The target was a bacterial DUF2249 domain-containing protein.

Target sequence: MILDNRGLEPPQPMMRTLAALETLKDGETLTIINDRRPMFLYEQLDELGYSYETAERNDGSFQITITKG

Starting minibinder: SEAEEIEEMLKDIVPPTGDVASLERQAAGLEIMIAVQERRIRAARRPSRRALRILAILLLALALAELQIREVRRRGGGSAAARQQQQ

Computed backbone of the complex, before any changes:
Amino acid sequence: MILDNRGLEPPQPMMRTLAALETLKDGETLTIINDRRPMFLYEQLDELGYSYETAERNDGSFQITITKG
Amino acid sequence: SEAEEIEEMLKDIVPPTGDVASLERQAAGLEIMIAVQERRIRAARRPSRRALRILAILLLALALAELQIREVRRRGGGSAAARQQQQ
């Protein structure tokens, strides 16, 4: 599942991401595209036990792949 | 520094500038996230340091949003960028 958060005003990127994570089943992934590194989201992912990997895209935005489990 | 990390984290939940309508939408979202986090902490026998930090950041963001709303309303929409108030 891919969620494009570019151009959205805070806190919409975080709220959309957290809501999408509620639908994720074990082993499934959520990929988000954000204008900036979502540092507060990382704190929440660490607390909730999700794994994630961040890559910078060619346009300077950030792609974060989040895995449940 | 810790203060720089907190400022960066706040960017996820606080727009860099905002009118009253934007700040009110932010505050409503923060209240929801605070309620969720408080429920998680109440359910935990020993809440983690990270869980408490997450709540503290949410509460700080809400307080800043409420203060900014009051300041914008007091000034009749004056520019926040022109403020020289230092910590």

All structures and changes in binding described here came from computed interfaces, and none was measured.

The first round made I54H in the binder's third helix, where Ile54 lay against target Phe40, Glu43, Gln44 and Glu47. The variant's predicted affinity came out behind that of the starting design, which remained the parent sequence. No reliable bound arrangement emerged, so the new contacts were unknown. A polar ring was plausibly a poor substitute for an aliphatic side chain beside target Phe40.

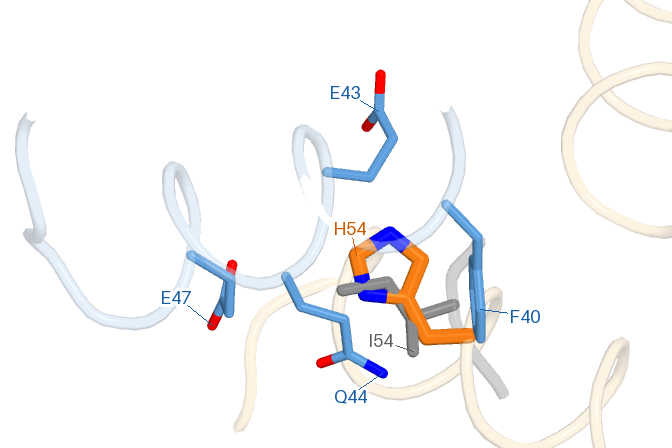
I54H, with the old side chain in gray, the new one in orange, and target Phe40, Glu43, Gln44 and Glu47 in blue. The close-ups each come from a single predicted structure, whose polar contacts are dashed; the text counts only contacts that most of the models share.

Round two made Q37R in the binder's second helix, where Gln37 had no consistent contact with the target. With this mutation, the binder was predicted to bind more readily. Arg37 hydrogen-bonded to target Gln44, and binder Arg40 gained a salt bridge with target Glu47, although binder Ile13 and Gln26 lost some packing. Arginine's longer reach and positive charge probably suited this acidic helix of the target. The variant became the parent sequence.

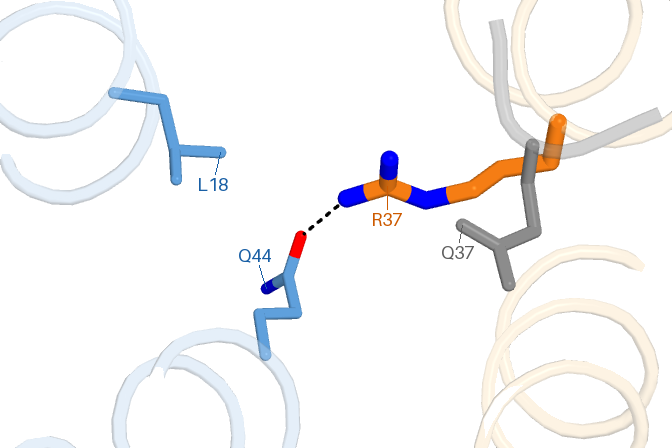
Q37R, shown with target Leu18 and Gln44.

Round three made I13T in the binder's first helix, where Ile13 rested on target Phe40. Predicted binding was reduced, and the mutation was dropped. Thr13 still touched Phe40, and binder Gln26 picked up contacts with target Glu9 and Pro10. The contacts alone did not explain the loss, though a smaller, more polar side chain may have covered the aromatic ring less well.

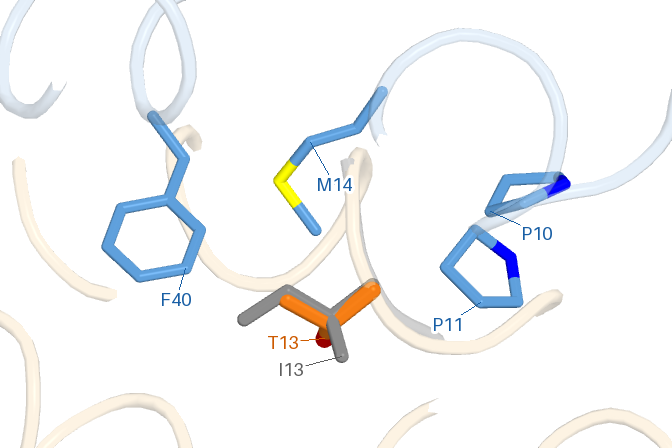
I13T, shown with target Pro10, Pro11, Met14 and Phe40.

Round four combined R37K and I54M. Binder Arg37 had bonded to target Gln44, while Ile54 had sat against target Phe40, Glu43, Gln44 and Glu47. The modelled complex was looser than with the parent sequence, so neither mutation was kept. Met54 retained the same neighbours, and Lys37 kept the hydrogen bond while adding a salt bridge to target Glu47. Binder Arg40 lost its own bridge to Glu47, however, and binder Glu8 and Asp12 lost some hydrogen bonding. Lysine may have competed with Arg40, but the effects of the two mutations could not be separated.

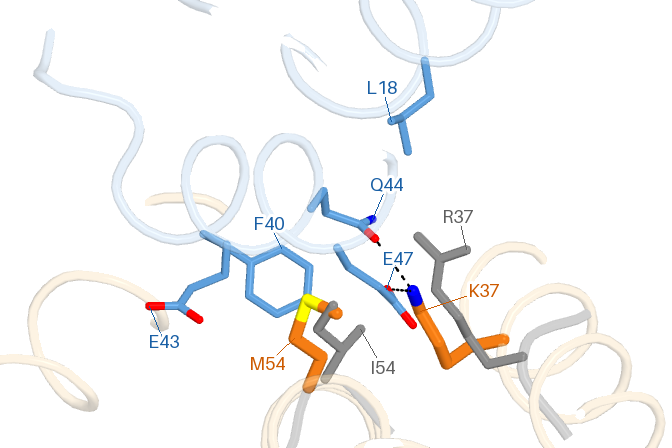
R37K and I54M, shown with target Leu18, Phe40, Glu43, Gln44 and Glu47.

Round five made D12N in the binder's first helix. Asp12 had formed a salt bridge with target Arg36, touched Pro38 and Phe40, and hydrogen-bonded to the target backbone at Met39, Phe40 and Leu41. Computed affinity fell far behind that of the parent sequence. Asn12 bonded to the backbone of target Arg37 and Met39 and still touched Pro38, but neither it nor binder Glu8 formed a salt bridge with Arg36. A carboxylate suits the exposed backbone NH groups at the start of a helix, and the neutral amide probably could not cap this target helix as well.

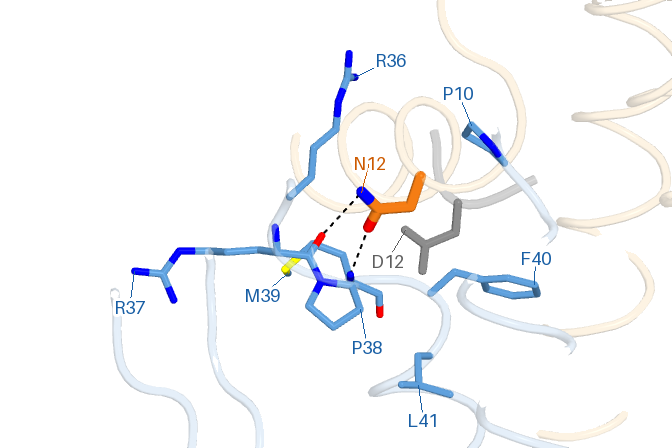
D12N, shown with target Pro10 and the stretch from Arg36 to Leu41.

Round six made D12E, lengthening the binder aspartate that met target Arg36 and the nearby backbone. The resulting binder was expected to bind far less readily, and Asp12 stayed. Glu12 still bonded to the backbone of target Met39 and Phe40, but lost the bond to Leu41 and the bridge to Arg36. Charge alone thus seemed insufficient, with the extra methylene probably displacing the carboxylate.

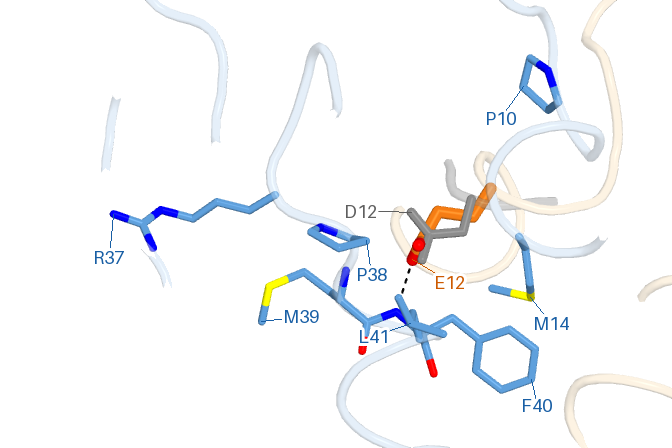
D12E, shown with target Pro10, Met14 and Arg37 through Leu41.

Round seven paired V14F, in the loop after the binder's first helix, with L59R in its third helix. Val14 had only grazed target Pro10, and Leu59 had made no lasting target contact. Predicted binding improved, and both mutations entered the parent sequence. Phe14 likewise only brushed Pro10, and Arg59 found no steady partner. The contacts did not explain the gain, and neither mutation could be credited alone.

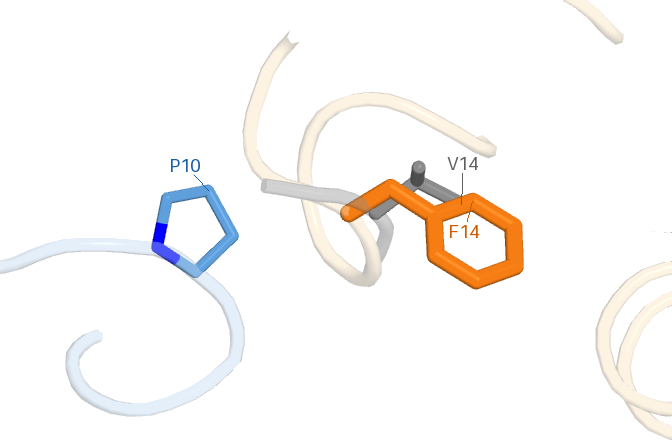
V14F, shown with target Pro10.

Round eight made E8D and D12S in the binder's first helix. Glu8 had held target Arg36 through a salt bridge and a backbone hydrogen bond and leaned on Met39, while Asp12 had engaged Arg36 and the start of the target helix. The complex was predicted to be far looser, and the pair was discarded. Asp8 had no stable contact, Ser12 only skimmed the target, and binder Lys11 came away from target Arg36. Shorter side chains and a lost charge probably undid this polar cluster, though each mutation's share was unknown.

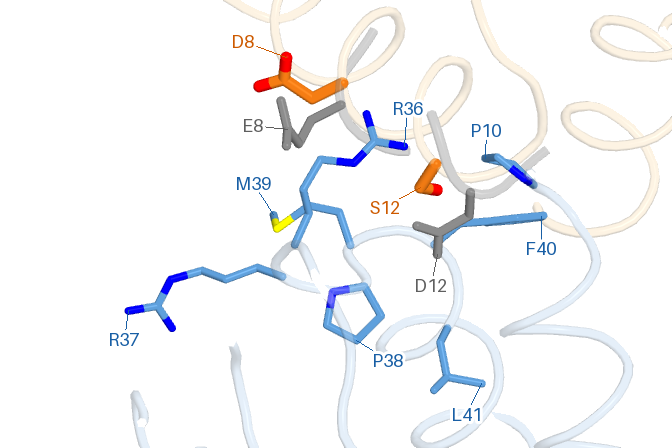
E8D and D12S, shown with target Pro10 and Arg36 through Leu41.

Round nine made I13T again, now alongside Phe14 and Arg59, in a parent sequence whose Ile13 still rested on target Phe40. Modelled affinity came out far behind, and isoleucine was retained. Thr13 touched target Met14 and Phe40, and binder Phe14 reached target Pro11 and Phe40, but binder Glu8 lost its hold on target Arg36 and Met39. The first helix may have settled differently, at a cost the new packing did not repay.

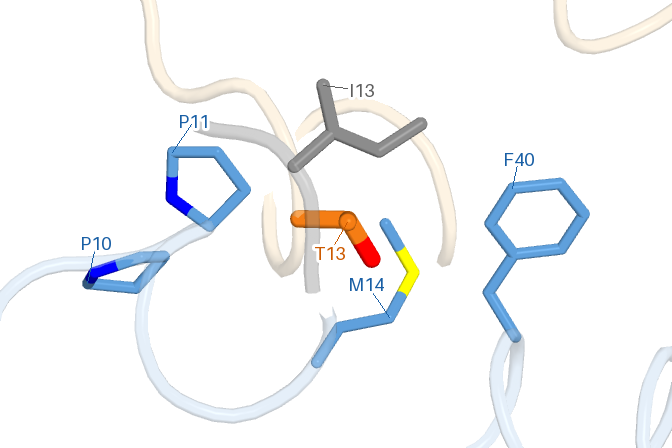
I13T, with target Pro10, Pro11, Met14 and Phe40 drawn.

Round ten made I54Y, replacing the binder isoleucine seated among target Phe40, Glu43, Gln44 and Glu47. This binder was predicted to engage the target far less readily and was set aside. It could not be placed on the target with confidence. As with histidine, a rigid ring carrying a polar group may have fitted poorly against the target helix.

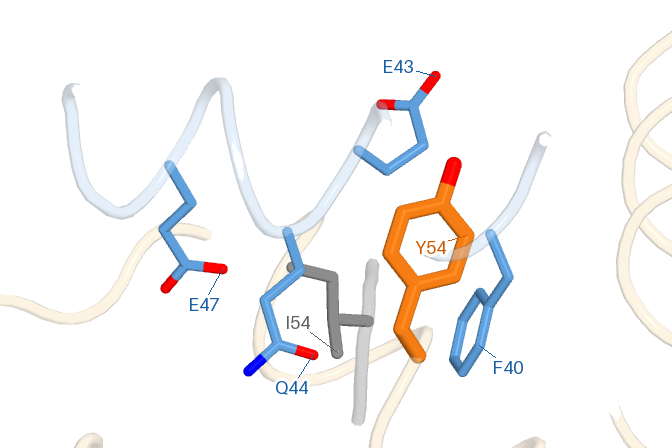
I54Y, shown with target Phe40, Glu43, Gln44 and Glu47.

Round eleven combined I13Y with Q26M in the binder's second helix. Ile13 had touched target Phe40, while Gln26 had bonded to the backbone of target Pro10 and lain against Pro11. Computed binding was greatly reduced, and the parent sequence stood. There was no trustworthy model of the complex. Crowding by tyrosine and loss of the glutamine hydrogen bond were both possible causes.

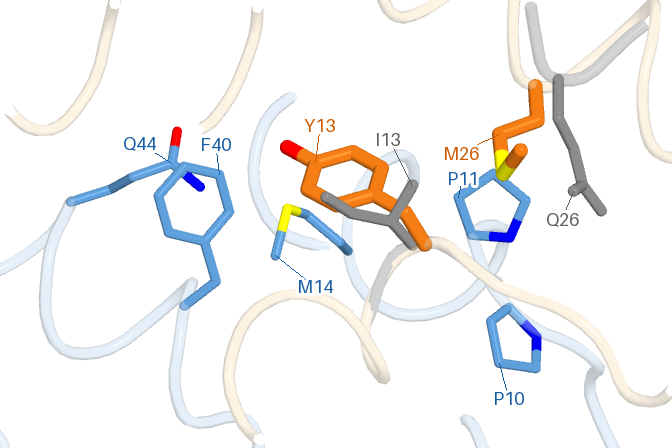
I13Y and Q26M, shown with target Pro10, Pro11, Met14, Phe40 and Gln44.

Round twelve made M9L and D12K in the binder's first helix. Met9 had covered target Met39, Phe40 and Glu43, next to the contacts of binder Asp12 with target Arg36 and the backbone beyond it. The complex was expected to be far looser, and both mutations were dropped. No dependable binding geometry was found. Lysine would have put a positive charge near Arg36 and the backbone NH groups, a likely penalty, although M9L may also have contributed.

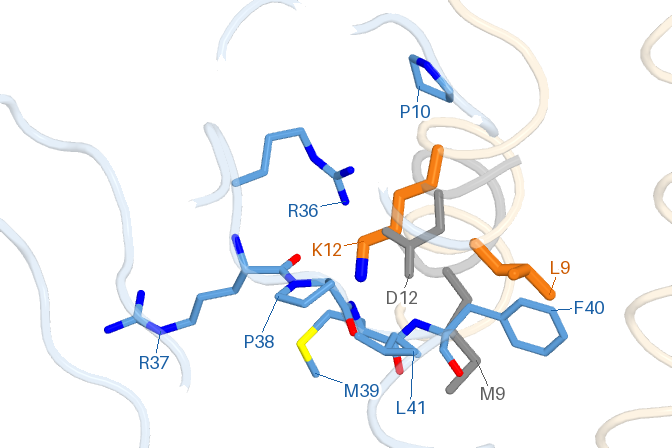
M9L and D12K, with the variant laid onto the earlier design's pose, shown with target Pro10 and Arg36 through Leu41.

Round thirteen made P15S in the binder loop, where Pro15 had made only glancing contact with target Glu9 and Pro10. Predicted affinity came out ahead, and the variant became the parent sequence. Ser15 settled against target Pro10, binder Asp12 regained contact with target Met14, and binder Ile13 again reached target Pro11 and Met14. Removing proline's backbone constraint may have let the loop and the end of the first helix sit closer to the target.

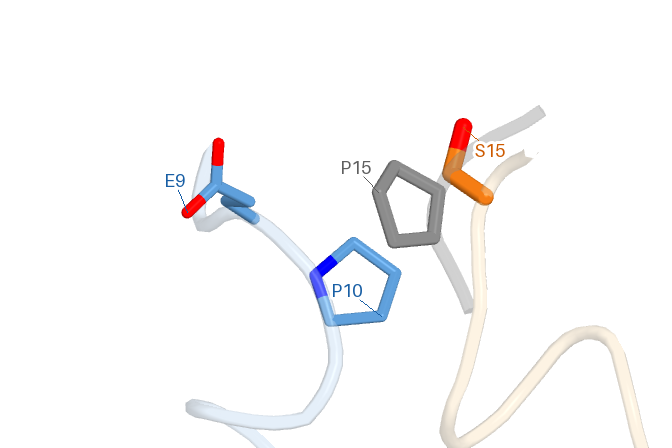
P15S, shown with target Glu9 and Pro10.

Round fourteen made R50Q in the binder's third helix. Arg50 had stretched along target Glu43, Asp46 and Glu47, forming salt bridges with the first two. The mutated binder was predicted to bind far less readily, so arginine stayed. Gln50 made only a hydrogen bond to target Glu43, and binder Asp12 and Ile13 also lost contacts. This acidic patch appeared to need a long, positively charged partner.

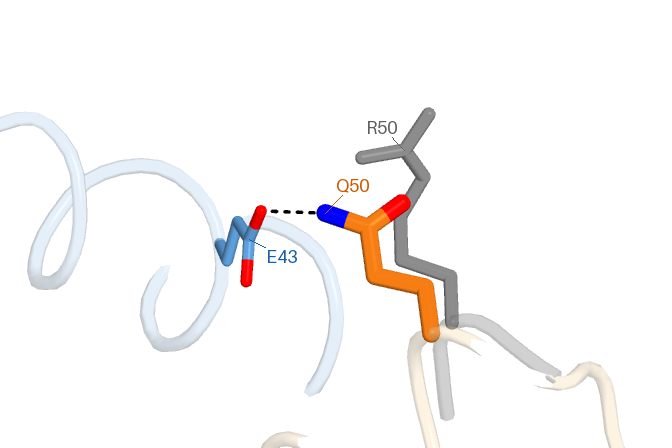
R50Q, with the old binder laid onto the new pose, shown with target Glu43.

Round fifteen combined D12L and R50T. Binder Asp12 had paired with target Arg36 and bonded to the backbone from Met39 to Leu41, while binder Arg50 had paired with target Glu43 and Asp46. Modelled binding dropped sharply, and neither mutation was carried forward. The binder's position on the target was uncertain. Losing both charged groups was the likely cause, consistent with the earlier single mutations at each position.

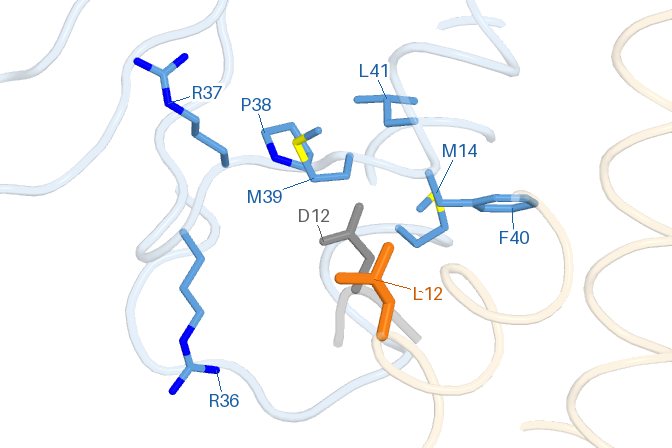
D12L, shown with target Met14 and Arg36 through Leu41.

Round sixteen made I32E in the binder's second helix, where Ile32 touched target Met15. The predicted complex was about as tight as before, and the parent sequence was unchanged. Glu32 also lay against Met15. Its methylene groups may have supplied the packing while its carboxylate faced solvent.

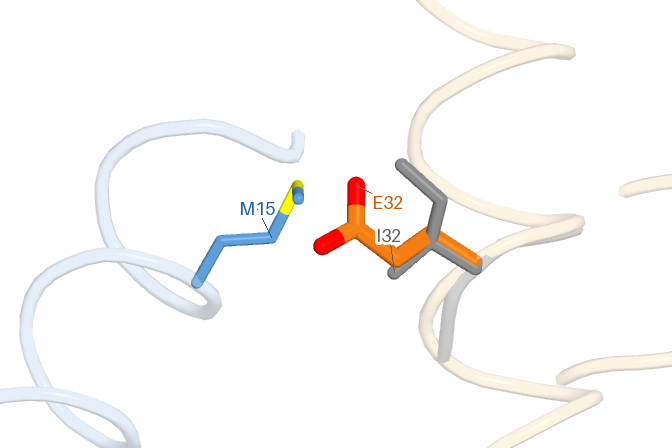
I32E, shown with target Met15.

Round seventeen made I54L at the binder position facing target Phe40, Glu43, Gln44 and Glu47. Computed affinity came out about even with that of the parent sequence, which kept Ile54. Leu54 held all of those neighbours except Glu47. Binder Gln26 gained a hydrogen bond to target Glu9, while binder Asp12 and Ile13 lost some contacts. A branched aliphatic residue of the same size apparently filled the site adequately.

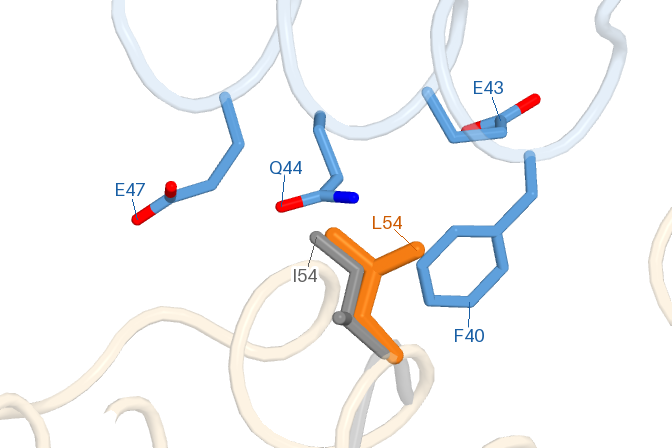
I54L, shown with target Phe40, Glu43, Gln44 and Glu47.

Round eighteen made S22Y in the binder's second helix, where Ser22 hydrogen-bonded to target Glu9. With tyrosine, the binder was expected to bind less readily, and serine was kept. Tyr22 leaned on Glu9 without the hydrogen bond, binder Gln26 lost contact with target Pro10, and binder Met33 with target Met14. The bulky ring may have pushed the second helix away.

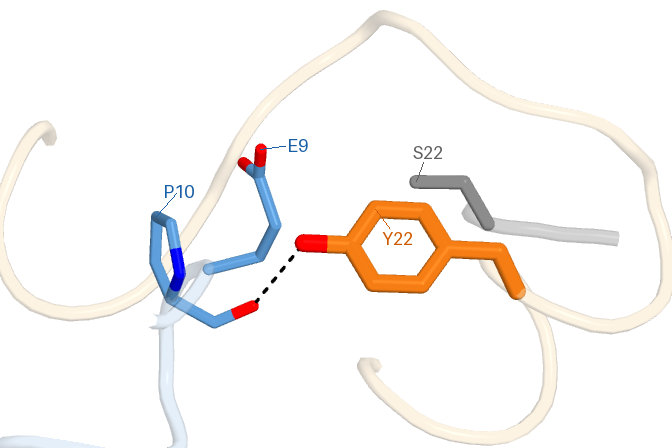
S22Y, shown with target Glu9 and Pro10.

The best design overall was the one from round thirteen, carrying V14F, P15S, Q37R and L59R. It was predicted to bind far better than the starting design, and its interface was modelled with confidence.

Final sequence: SEAEEIEEMLKDIFSPTGDVASLERQAAGLEIMIAVRERRIRAARRPSRRALRILAILRLALALAELQIREVRRRGGGSAAARQQQQ

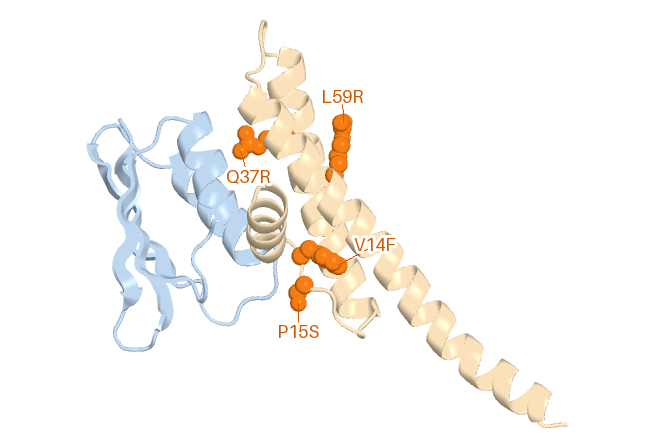
The final complex, with the target in pale blue, the binder in pale orange, and the side chains of V14F, P15S, Q37R and L59R as orange spheres.

The predictions favored a binder that surrounded target Phe40 with nonpolar side chains and matched the charges on either side. At binder position 12 they favored aspartate, which paired with target Arg36 and capped the backbone from Met39 to Leu41, supported by binder Glu8 and Lys11. Even asparagine or glutamate there carried a large predicted cost. On the other side they favored arginines, with binder Arg50 facing target Glu43 and Asp46, Arg37 facing target Gln44 and Glu47, and Arg40 also reaching Glu47.

Between these groups, binder Met9, Ile13, Ile54, Ile57 and Leu58 covered target Phe40. Position 54 accepted isoleucine or leucine, whereas histidine or tyrosine there, and threonine at position 13, were choices to avoid. Near target Glu9 and Pro10, the predictions favored serine over proline at binder position 15 and over tyrosine at position 22, while binder position 32, against target Met15, tolerated a charge. Phe14 and Arg59 were favored only as a pair, for reasons the contacts did not reveal.